# Antibody substitutions at the surface of holo-[acyl-carrier-protein] synthase

The starting design is an antibody Fv modelled against holo-[acyl-carrier-protein] synthase from *Caldicellulosiruptor bescii*. All structures and binding effects described here come from computation, not from experiments.

Target sequence: MIFNIGIDVVEVDRFKDMKRFDEFLKRVFTSCELEYIKQKRYNPETIAGYFAAKEAVAKALSTGVVFCFKDIEIQKGKTGCPMVKLYNRAEALCFELGIKNIVVSISHQKSVAVAVAIAEK

Starting design: VH: QVQLVQSGAEVKKPGSSVKVSCKASGYNIEDYGISWVRQAPGQGLEYLGIIYSLIDTTNYNEKFKGRVTITADKSTSTAYMELSSLRSEDTAVYYCARTAFDDYYSPGPIDVWGQGTMVTVSS VL: DVVMTQSPLSLPVTLGQPASISCRSSQSLVPGKSPAPLYWFQQRPGQSPRRLIYKVSNRDSGVPDRFSGSGSGTDFTLKISRVEAEDVGVYYCMQGLQYPLTFGQGTKLEIK

Predicted starting complex, target first:
């Protein structure tokens, strides 16, 4: 049963000439995510996609929950599809709400990245 | 010393807009969020919304959907809250407040308050 | 929205005596292993609010140790072990679990 859905659209150009880029990355992404972003040579499309995915998941968790973006980790699954791992406040919220699974899909072009997240009970 | 200094009191007519400024000093405005909270005369505190200028993200209270706009100018270390379509019920003191990023290890979301800006909406 | 309900709304206290303020949330603030995002603010007459307690029981810098917070789930308490004249004002609890952040109605502490 679907609990909720979150959608986010992010402009790729945000990440091409960002001031305080290193601080942004450290504030938003987990070490695992940063390792993957580094592997992709800080490709703005990759960063936009992961950021959009984290925002979409946050929205799917009953929008407006106050927690750190690092509590939502986007990982590569065995098939190459993005997977969601939750920590701390986000993980606890899922347990409290009876959410058993969150699926996410990411698509991007040179100008925008789009992510959809579905939280399932 | 961390400080949030707000613009002066305003008197407005119903239907108009107000824009309140909040200048941050003693820290980098991008390291924290800026929340906006109001307090009607003799009443409690009501949350309007927040901006995190580092990540260019805002969140608004649905009660004010479409009427509140929160922005920040990083170069002047100043956040702004604009409330449109003013009504007499919007008469209140408006506060800006520094808010930690939602980090499990941070002390909490709101830690420093501005001095408040009285906005009076009267016919 | 998470509704925060304070009791009492008016609290006259004799100097030197203890005071206790209750705050109840409409839903549990216990997000698993994390400390509950429950905060206490003091607003002295004519001033902006000031944070006293963060995450249930942690005193902010410069807050006297006569202030303590406790509670879990939906029920939280602010205690003042010995009320002093400077403690006059309105006390608010606030939840940080979800937006919008919401406050209790306030408890006005006065000296008898």
């Amino acid at each position: 049963m679907i609990f909720n859905i979150g959608i986010d659209v992010v402009e790729v150009d945000r990440f091409k000439d960002m001031k305080r880029f290193d601080e942004f990355l450290k504030r938003v992404f987990t070490s695992c995510e940063l390792e993957y972003i580094k592997q992709k040579r800080y490709n703005p499309e990759t960063i936009a996609g992961y950021f959009a995915a984290k925002e979409a998941v946050a929205k799917a968790l009953s929008t407006g929950v106050v927690f750190c973006f690092k509590d939502i980790e986007i990982q590569k699954g065995k098939t190459g599809c993005p997977m969601v791992k939750l920590y701390n406040r986000a993980e606890a919220l899922c347990f409290e709400l009876g959410i058993k699974n969150i699926v996410v899909s990411i698509s991007h072009q040179k100008s925008v990245a789009v992510a959809v997240a579905i939280a399932e009970k | 010393q961390v400080q949030l200094v707000q613009s002066g009191a305003e008197v407005k007519k119903p239907g108009s807009s107000v824009k309140v400024s909040c200048k941050a000093s003693g820290y980098n405005i991008e390291d924290y969020g800026i929340s906006w909270v109001r307090q009607a005369p003799g009443q409690g505190l009501e949350y309007l919304g927040i901006i995190y200028s580092l990540i260019d993200t805002t969140n608004y209270n649905e009660k004010f959907k479409g009427r509140v706009t929160i922005t920040a100018d990083k170069s002047t270390s100043t956040a702004y809250m604009e409330l449109s379509s003013l009504r007499s019920e919007d008469t209140a003191v408006y506060y800006c407040a520094r808010t930690a990023f939602d980090d499990y290890y941070s002390p909490g979301p709101i830690d420093v308050w501005g001095q408040g800006t009285m906005v009076t909406v009267s016919s | 929205d998470v509704v925060m309900t304070q009791s009492p709304l008016s609290l006259p206290v004799t100097l030197g005596q203890p005071a206790s303020i209750s705050c109840r949330s409409s839903q549990s603030l216990v997000p698993g292993k994390s400390p509950a995002p429950l905060y206490w603010f003091q607003q002295r007459p004519g001033q902006s609010p000031r944070r006293l307690i963060y995450k249930v029981s942690n005193r902010d810098s410069g807050v006297p140790d006569r202030f303590s917070g406790s509670g879990s789930g939906t029920d939280f308490t602010l205690k003042i072990s010995r009320v002093e004249a400077e403690d006059v004002g309105v006390y608010y609890c606030m939840q940080g679990l979800q937006y919008p952040l919401t406050f209790g109605q306030g408890t006005k502490l006065e000296i008898k």

Antibody residues are marked HC (heavy chain) or LC (light chain), and numbering runs sequentially along each chain.

The heavy chain supplies most of the initial interface. In CDR-H1, HC E30 and D31 form salt bridges with target R20, and HC D31 also pairs with target R27. In CDR-H2, HC L54 and I55 meet a patch around target F24, while CDR-H3 reaches target R27, F67, C68 and N88. The light chain rests against target G64 and R89.

Each design is compared with the reference, the best design up to that point, beginning with this one.

## Design 1: LC P37→D

LC P37, in CDR-L1, only grazes target R89. With aspartate here, the modelled interaction gets stronger. LC D37 forms a salt bridge with that arginine, and the likely benefit is a negative partner for a positive charge that proline cannot complement. This design becomes the reference.

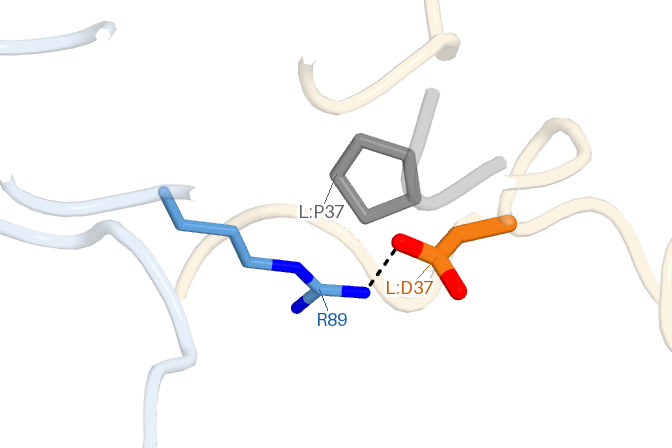
LC P37→D beside target R89, with the old side chain in gray, the new one in orange and the target in blue. The close-ups each come from a single predicted structure, whose polar contacts are dashed; the text goes by what most predictions agree on, which may be fewer bonds.

## Design 2: HC E30→T

HC E30, in CDR-H1, lies against target R20 and pairs with its charge. Predicted affinity falls sharply with threonine, so the glutamate stays. The variant cannot be placed reliably on the target, leaving its contacts unknown. A short, neutral side chain probably lacks both the reach and the charge to engage the arginine.

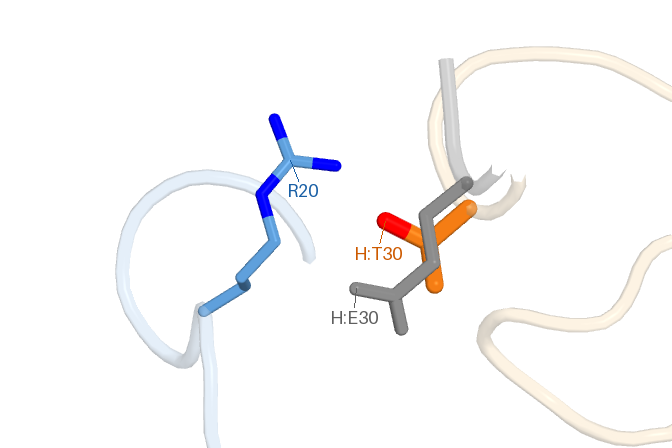
HC E30→T near target R20, with the variant superimposed on the earlier design's pose.

## Design 3: LC Y99→W

In CDR-L3, LC Y99 contacts target G64 and V66, and its backbone hydrogen-bonds to that of the glycine. Tryptophan is predicted to be tolerated, with no clear gain, and the reference is unchanged.

LC W99 lies across target T63, G64 and V65 without the backbone bond. Elsewhere, HC I50 and Y52 now touch target V65, and HC T57 hydrogen-bonds to target E55. The new contacts may simply offset the lost ones.

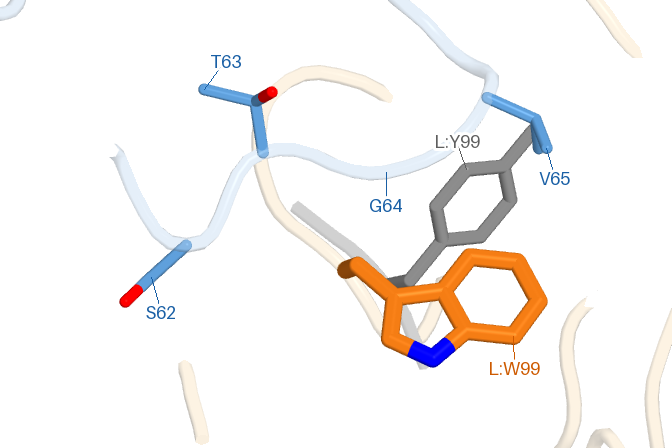
LC Y99→W beside target S62, T63, G64 and V65, with the old binder superimposed on the new pose.

## Design 4: HC E30→D and HC D102→S

HC E30 pairs with target R20, while HC D102, in CDR-H3, forms a salt bridge with target R89 in the current reference. The modelled interface deteriorates severely, and neither substitution is kept.

No dependable pose emerges. Aspartate retains glutamate's charge but is one methylene shorter, and serine has no charge. Both salt bridges could therefore suffer, but the two effects cannot be separated.

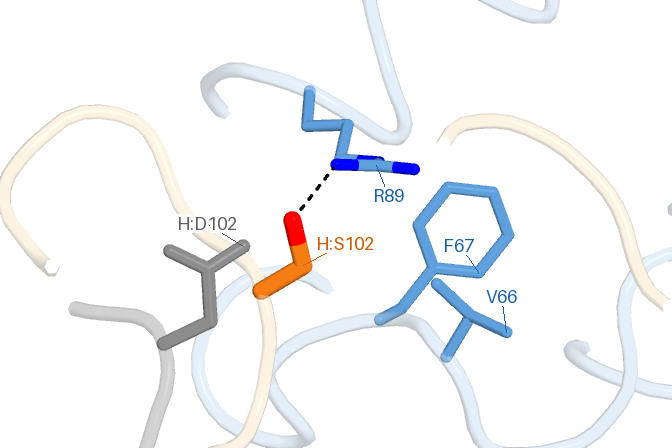
HC D102→S with target V66, F67 and R89.

## Design 5: HC N28→L

HC N28, in CDR-H1, hydrogen-bonds to target R20 in the starting model but hardly reaches it in the reference. Predicted affinity is essentially unchanged with leucine, which is not carried forward. Its contact with the arginine is equally marginal, suggesting that a hydrophobic side chain finds little to bury here.

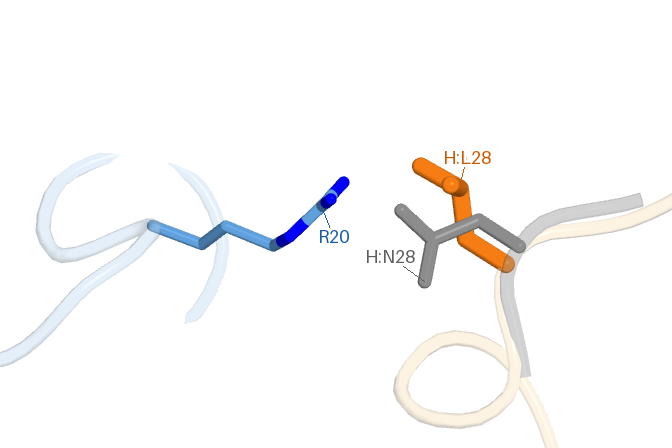
HC N28→L near target R20.

## Design 6: HC N28→T

The same asparagine, at the fringe of target R20, now becomes a small, branched, polar threonine. This design comes out level in the prediction, and the reference stands. HC T28 also just brushes the arginine. Such different side chains behaving alike suggests that the position contributes little.

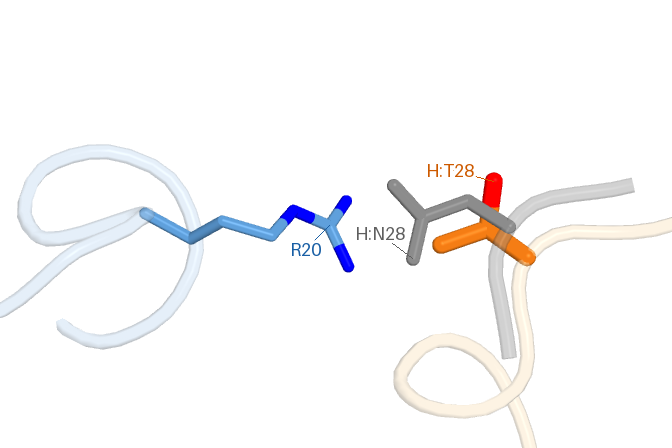
HC N28→T near target R20.

## Design 7: HC D56→Q and HC D102→Q

HC D56, in CDR-H2, makes glancing contact with target R14, and HC D102 pairs with target R89. Replacing both with glutamine is predicted to be damaging, so the aspartates remain.

The pose is too uncertain to assign contacts. Removing negative charge near two arginines is a plausible cause. Both designs that alter HC D102 fall behind, although each carries a second substitution that could be responsible.

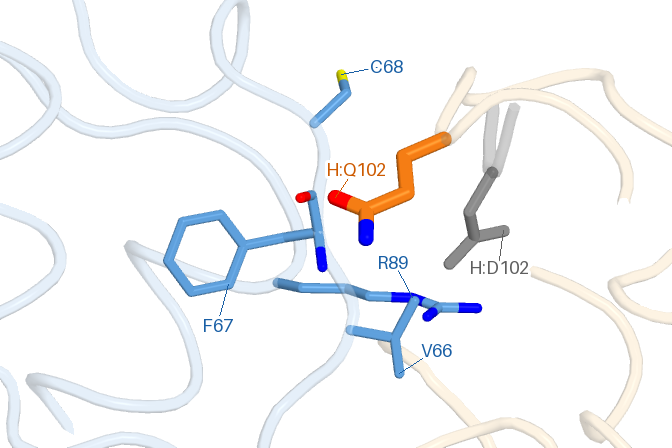
HC D102→Q with target V66, F67, C68 and R89, the variant overlaid on the earlier design's pose.

## Design 8: HC L54→Y and LC Y99→T

HC L54 nestles against E23, F24 and R27 on a target helix, while LC Y99 meets target loop residues G64 and V66. The modelled interaction gets much weaker, and the pair is dropped.

The prediction settles on no trustworthy arrangement. Tyrosine might crowd the helix, threonine might cover too little of the loop, or both.

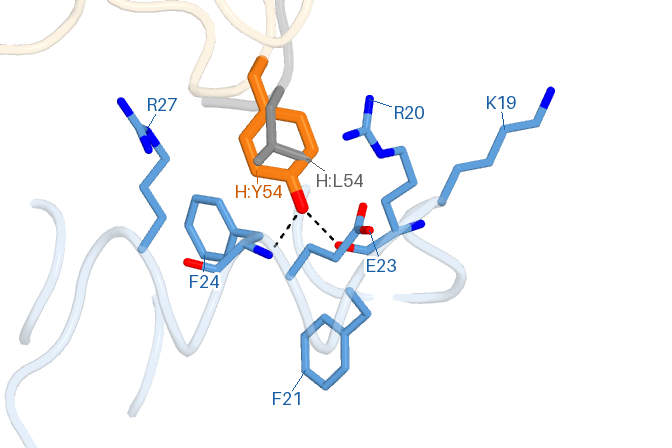
HC L54→Y among target K19, R20, F21, E23, F24 and R27.

## Design 9: HC F101→Y and LC L97→I

HC F101, in CDR-H3, leans on target R27. LC L97, in CDR-L3, touches target R89 and shares a backbone hydrogen bond with target V66. Together the substitutions come out ahead in the prediction, and both enter the reference.

The new residues keep the same partners, and HC Y104 gains contact with target N88. An added hydroxyl or a shifted branch point may adjust how the loops sit, but the contacts offer no clear explanation, and this comparison cannot credit either substitution alone.

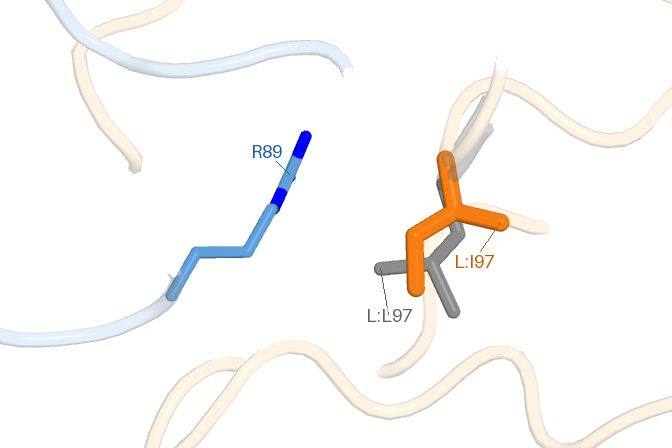
LC L97→I beside target R89.

## Design 10: LC P31→L

LC P31, in CDR-L1, touches only R89 on the target. With leucine, predicted affinity rises markedly, and this design becomes the reference.

LC L31 keeps that contact and extends along the target helix to A92, L93 and E96. Leucine projects farther than the compact proline ring. It probably buries more nonpolar surface, including the hydrocarbon portions of the arginine and glutamate.

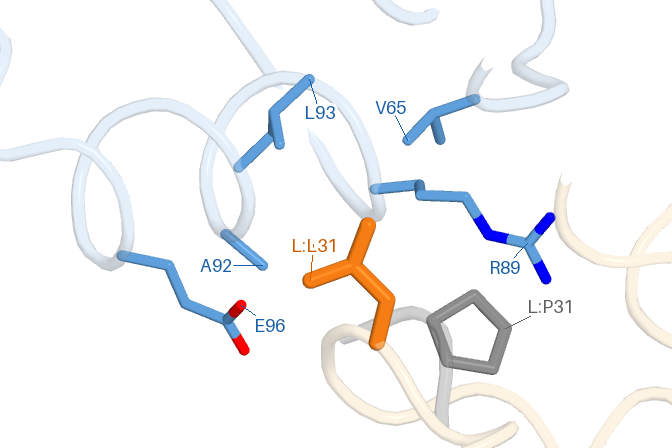
LC P31→L with target V65, R89, A92, L93 and E96.

## Design 11: LC Y99→R

LC Y99 now rests on target V66 and retains its backbone bond to target G64. Arginine comes out behind in the prediction, so tyrosine stays.

LC R99 preserves both contacts, which leaves the loss unexplained by the contacts alone. A flexible, charged side chain may suit this largely nonpolar loop less well than the aromatic rings of tyrosine and tryptophan.

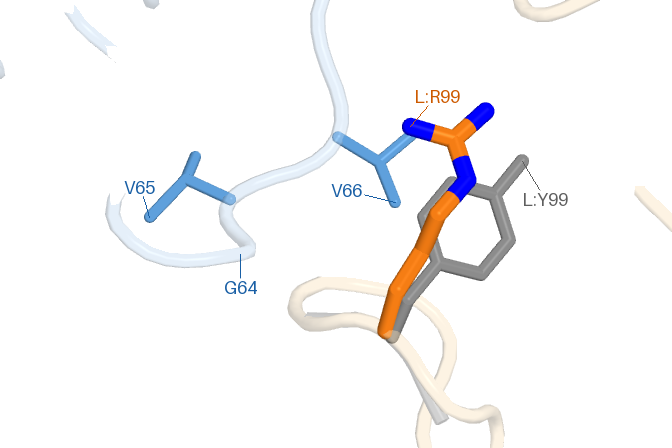
LC Y99→R beside target G64, V65 and V66.

## Design 12: LC I97→L

LC I97, whose backbone bonds to target V66, returns to the original leucine. The modelled interaction holds about steady, and the reference keeps isoleucine.

LC L97 makes the same bond and adds contact with target R89, to no evident benefit. Since the two isomers appear interchangeable, HC F101→Y is the likelier source of the gain in design 9, although LC L31 has changed the background since then.

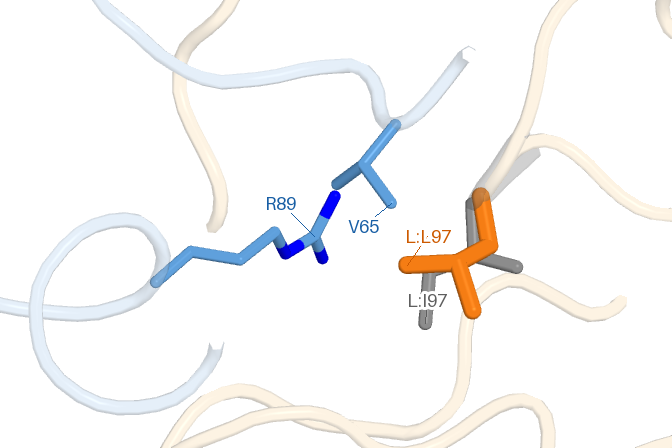
LC I97→L with target V65 and R89.

## Design 13: LC S34→E and LC Y99→Q

LC S34, in CDR-L1, hydrogen-bonds to target R89, and LC Y99 engages target G64 and V66. Predicted affinity falls, and neither substitution is adopted.

Yet the new contacts look attractive. LC E34 forms a salt bridge with target R89, LC Q99 still engages both loop residues, and HC D31 gains a salt bridge and a backbone hydrogen bond with target R27. Losing the aromatic ring may outweigh these, or another acid may be unwelcome where LC D37 already pairs with the arginine.

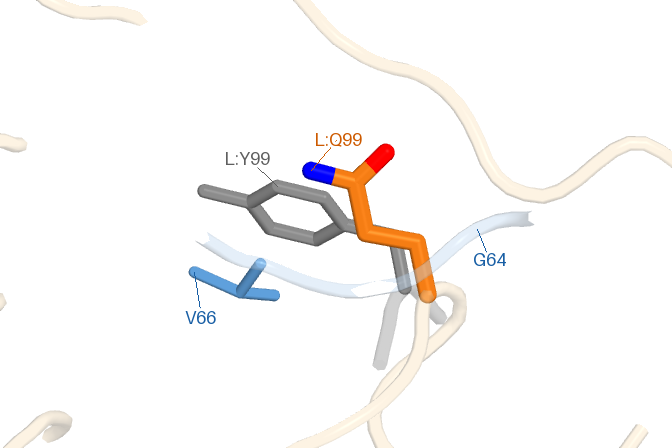
LC Y99→Q beside target G64 and V66.

## Design 14: HC Y104→W

HC Y104, in CDR-H3, sits among target F67, C68, D71, N88 and R89, hydrogen-bonding to D71 and the backbone of C68. With tryptophan the modelled interface deteriorates, so tyrosine is retained.

HC W104 touches only target N88. LC S34 also loses its bond to target R89, although HC E30 regains a salt bridge with target R20. The bulkier ring, which lacks a hydroxyl, probably cannot reproduce tyrosine's fit and hydrogen bonds.

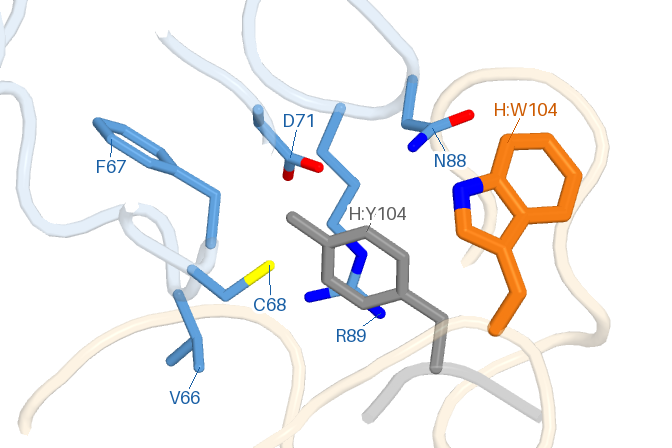
HC Y104→W among target V66, F67, C68, D71, N88 and R89.

## The final design and what the target favors

Design 10 is the best overall, with predicted affinity far above that of the start. It carries LC P31→L, LC P37→D, LC L97→I and HC F101→Y, and its interface is modelled with confidence.

Final sequence: VH: QVQLVQSGAEVKKPGSSVKVSCKASGYNIEDYGISWVRQAPGQGLEYLGIIYSLIDTTNYNEKFKGRVTITADKSTSTAYMELSSLRSEDTAVYYCARTAYDDYYSPGPIDVWGQGTMVTVSS VL: DVVMTQSPLSLPVTLGQPASISCRSSQSLVLGKSPADLYWFQQRPGQSPRRLIYKVSNRDSGVPDRFSGSGSGTDFTLKISRVEAEDVGVYYCMQGIQYPLTFGQGTKLEIK

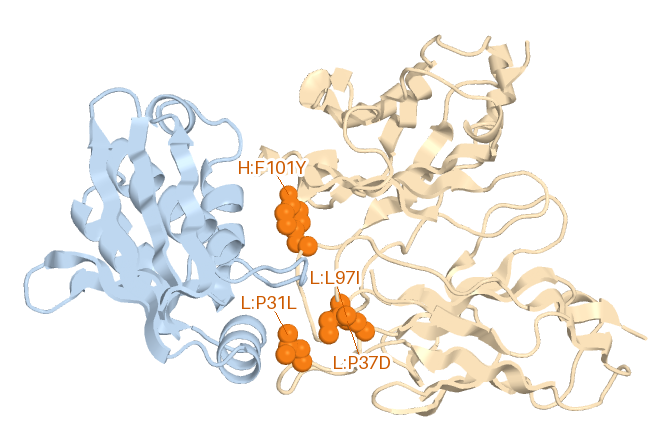
The final complex, with the target in pale blue, the binder in pale orange and side chains that differ from the start as orange spheres.

The predictions most clearly favor surrounding target R89 with complementary chemistry: an acid at LC 37 for its charge and a leucine at LC 31 for the helix beside it. They also favor tyrosine at HC 104 for packing and hydrogen bonding, and an aromatic ring at LC 99 against the loop containing target G64. Across the site, they favor glutamate at HC 30 beside target R20 and, more tentatively, tyrosine at HC 101 against target R27. HC L54 and I55 supply nonpolar contact with target F24, though neither is tested alone.

LC 97 accepts leucine or isoleucine, and HC 28 tolerates each replacement tried. The predictions argue against threonine at HC 30, arginine at LC 99 and tryptophan at HC 104. On the weaker evidence of paired substitutions, they also discourage enlarging HC L54, removing the acids at HC 56 and 102, or adding one at LC 34.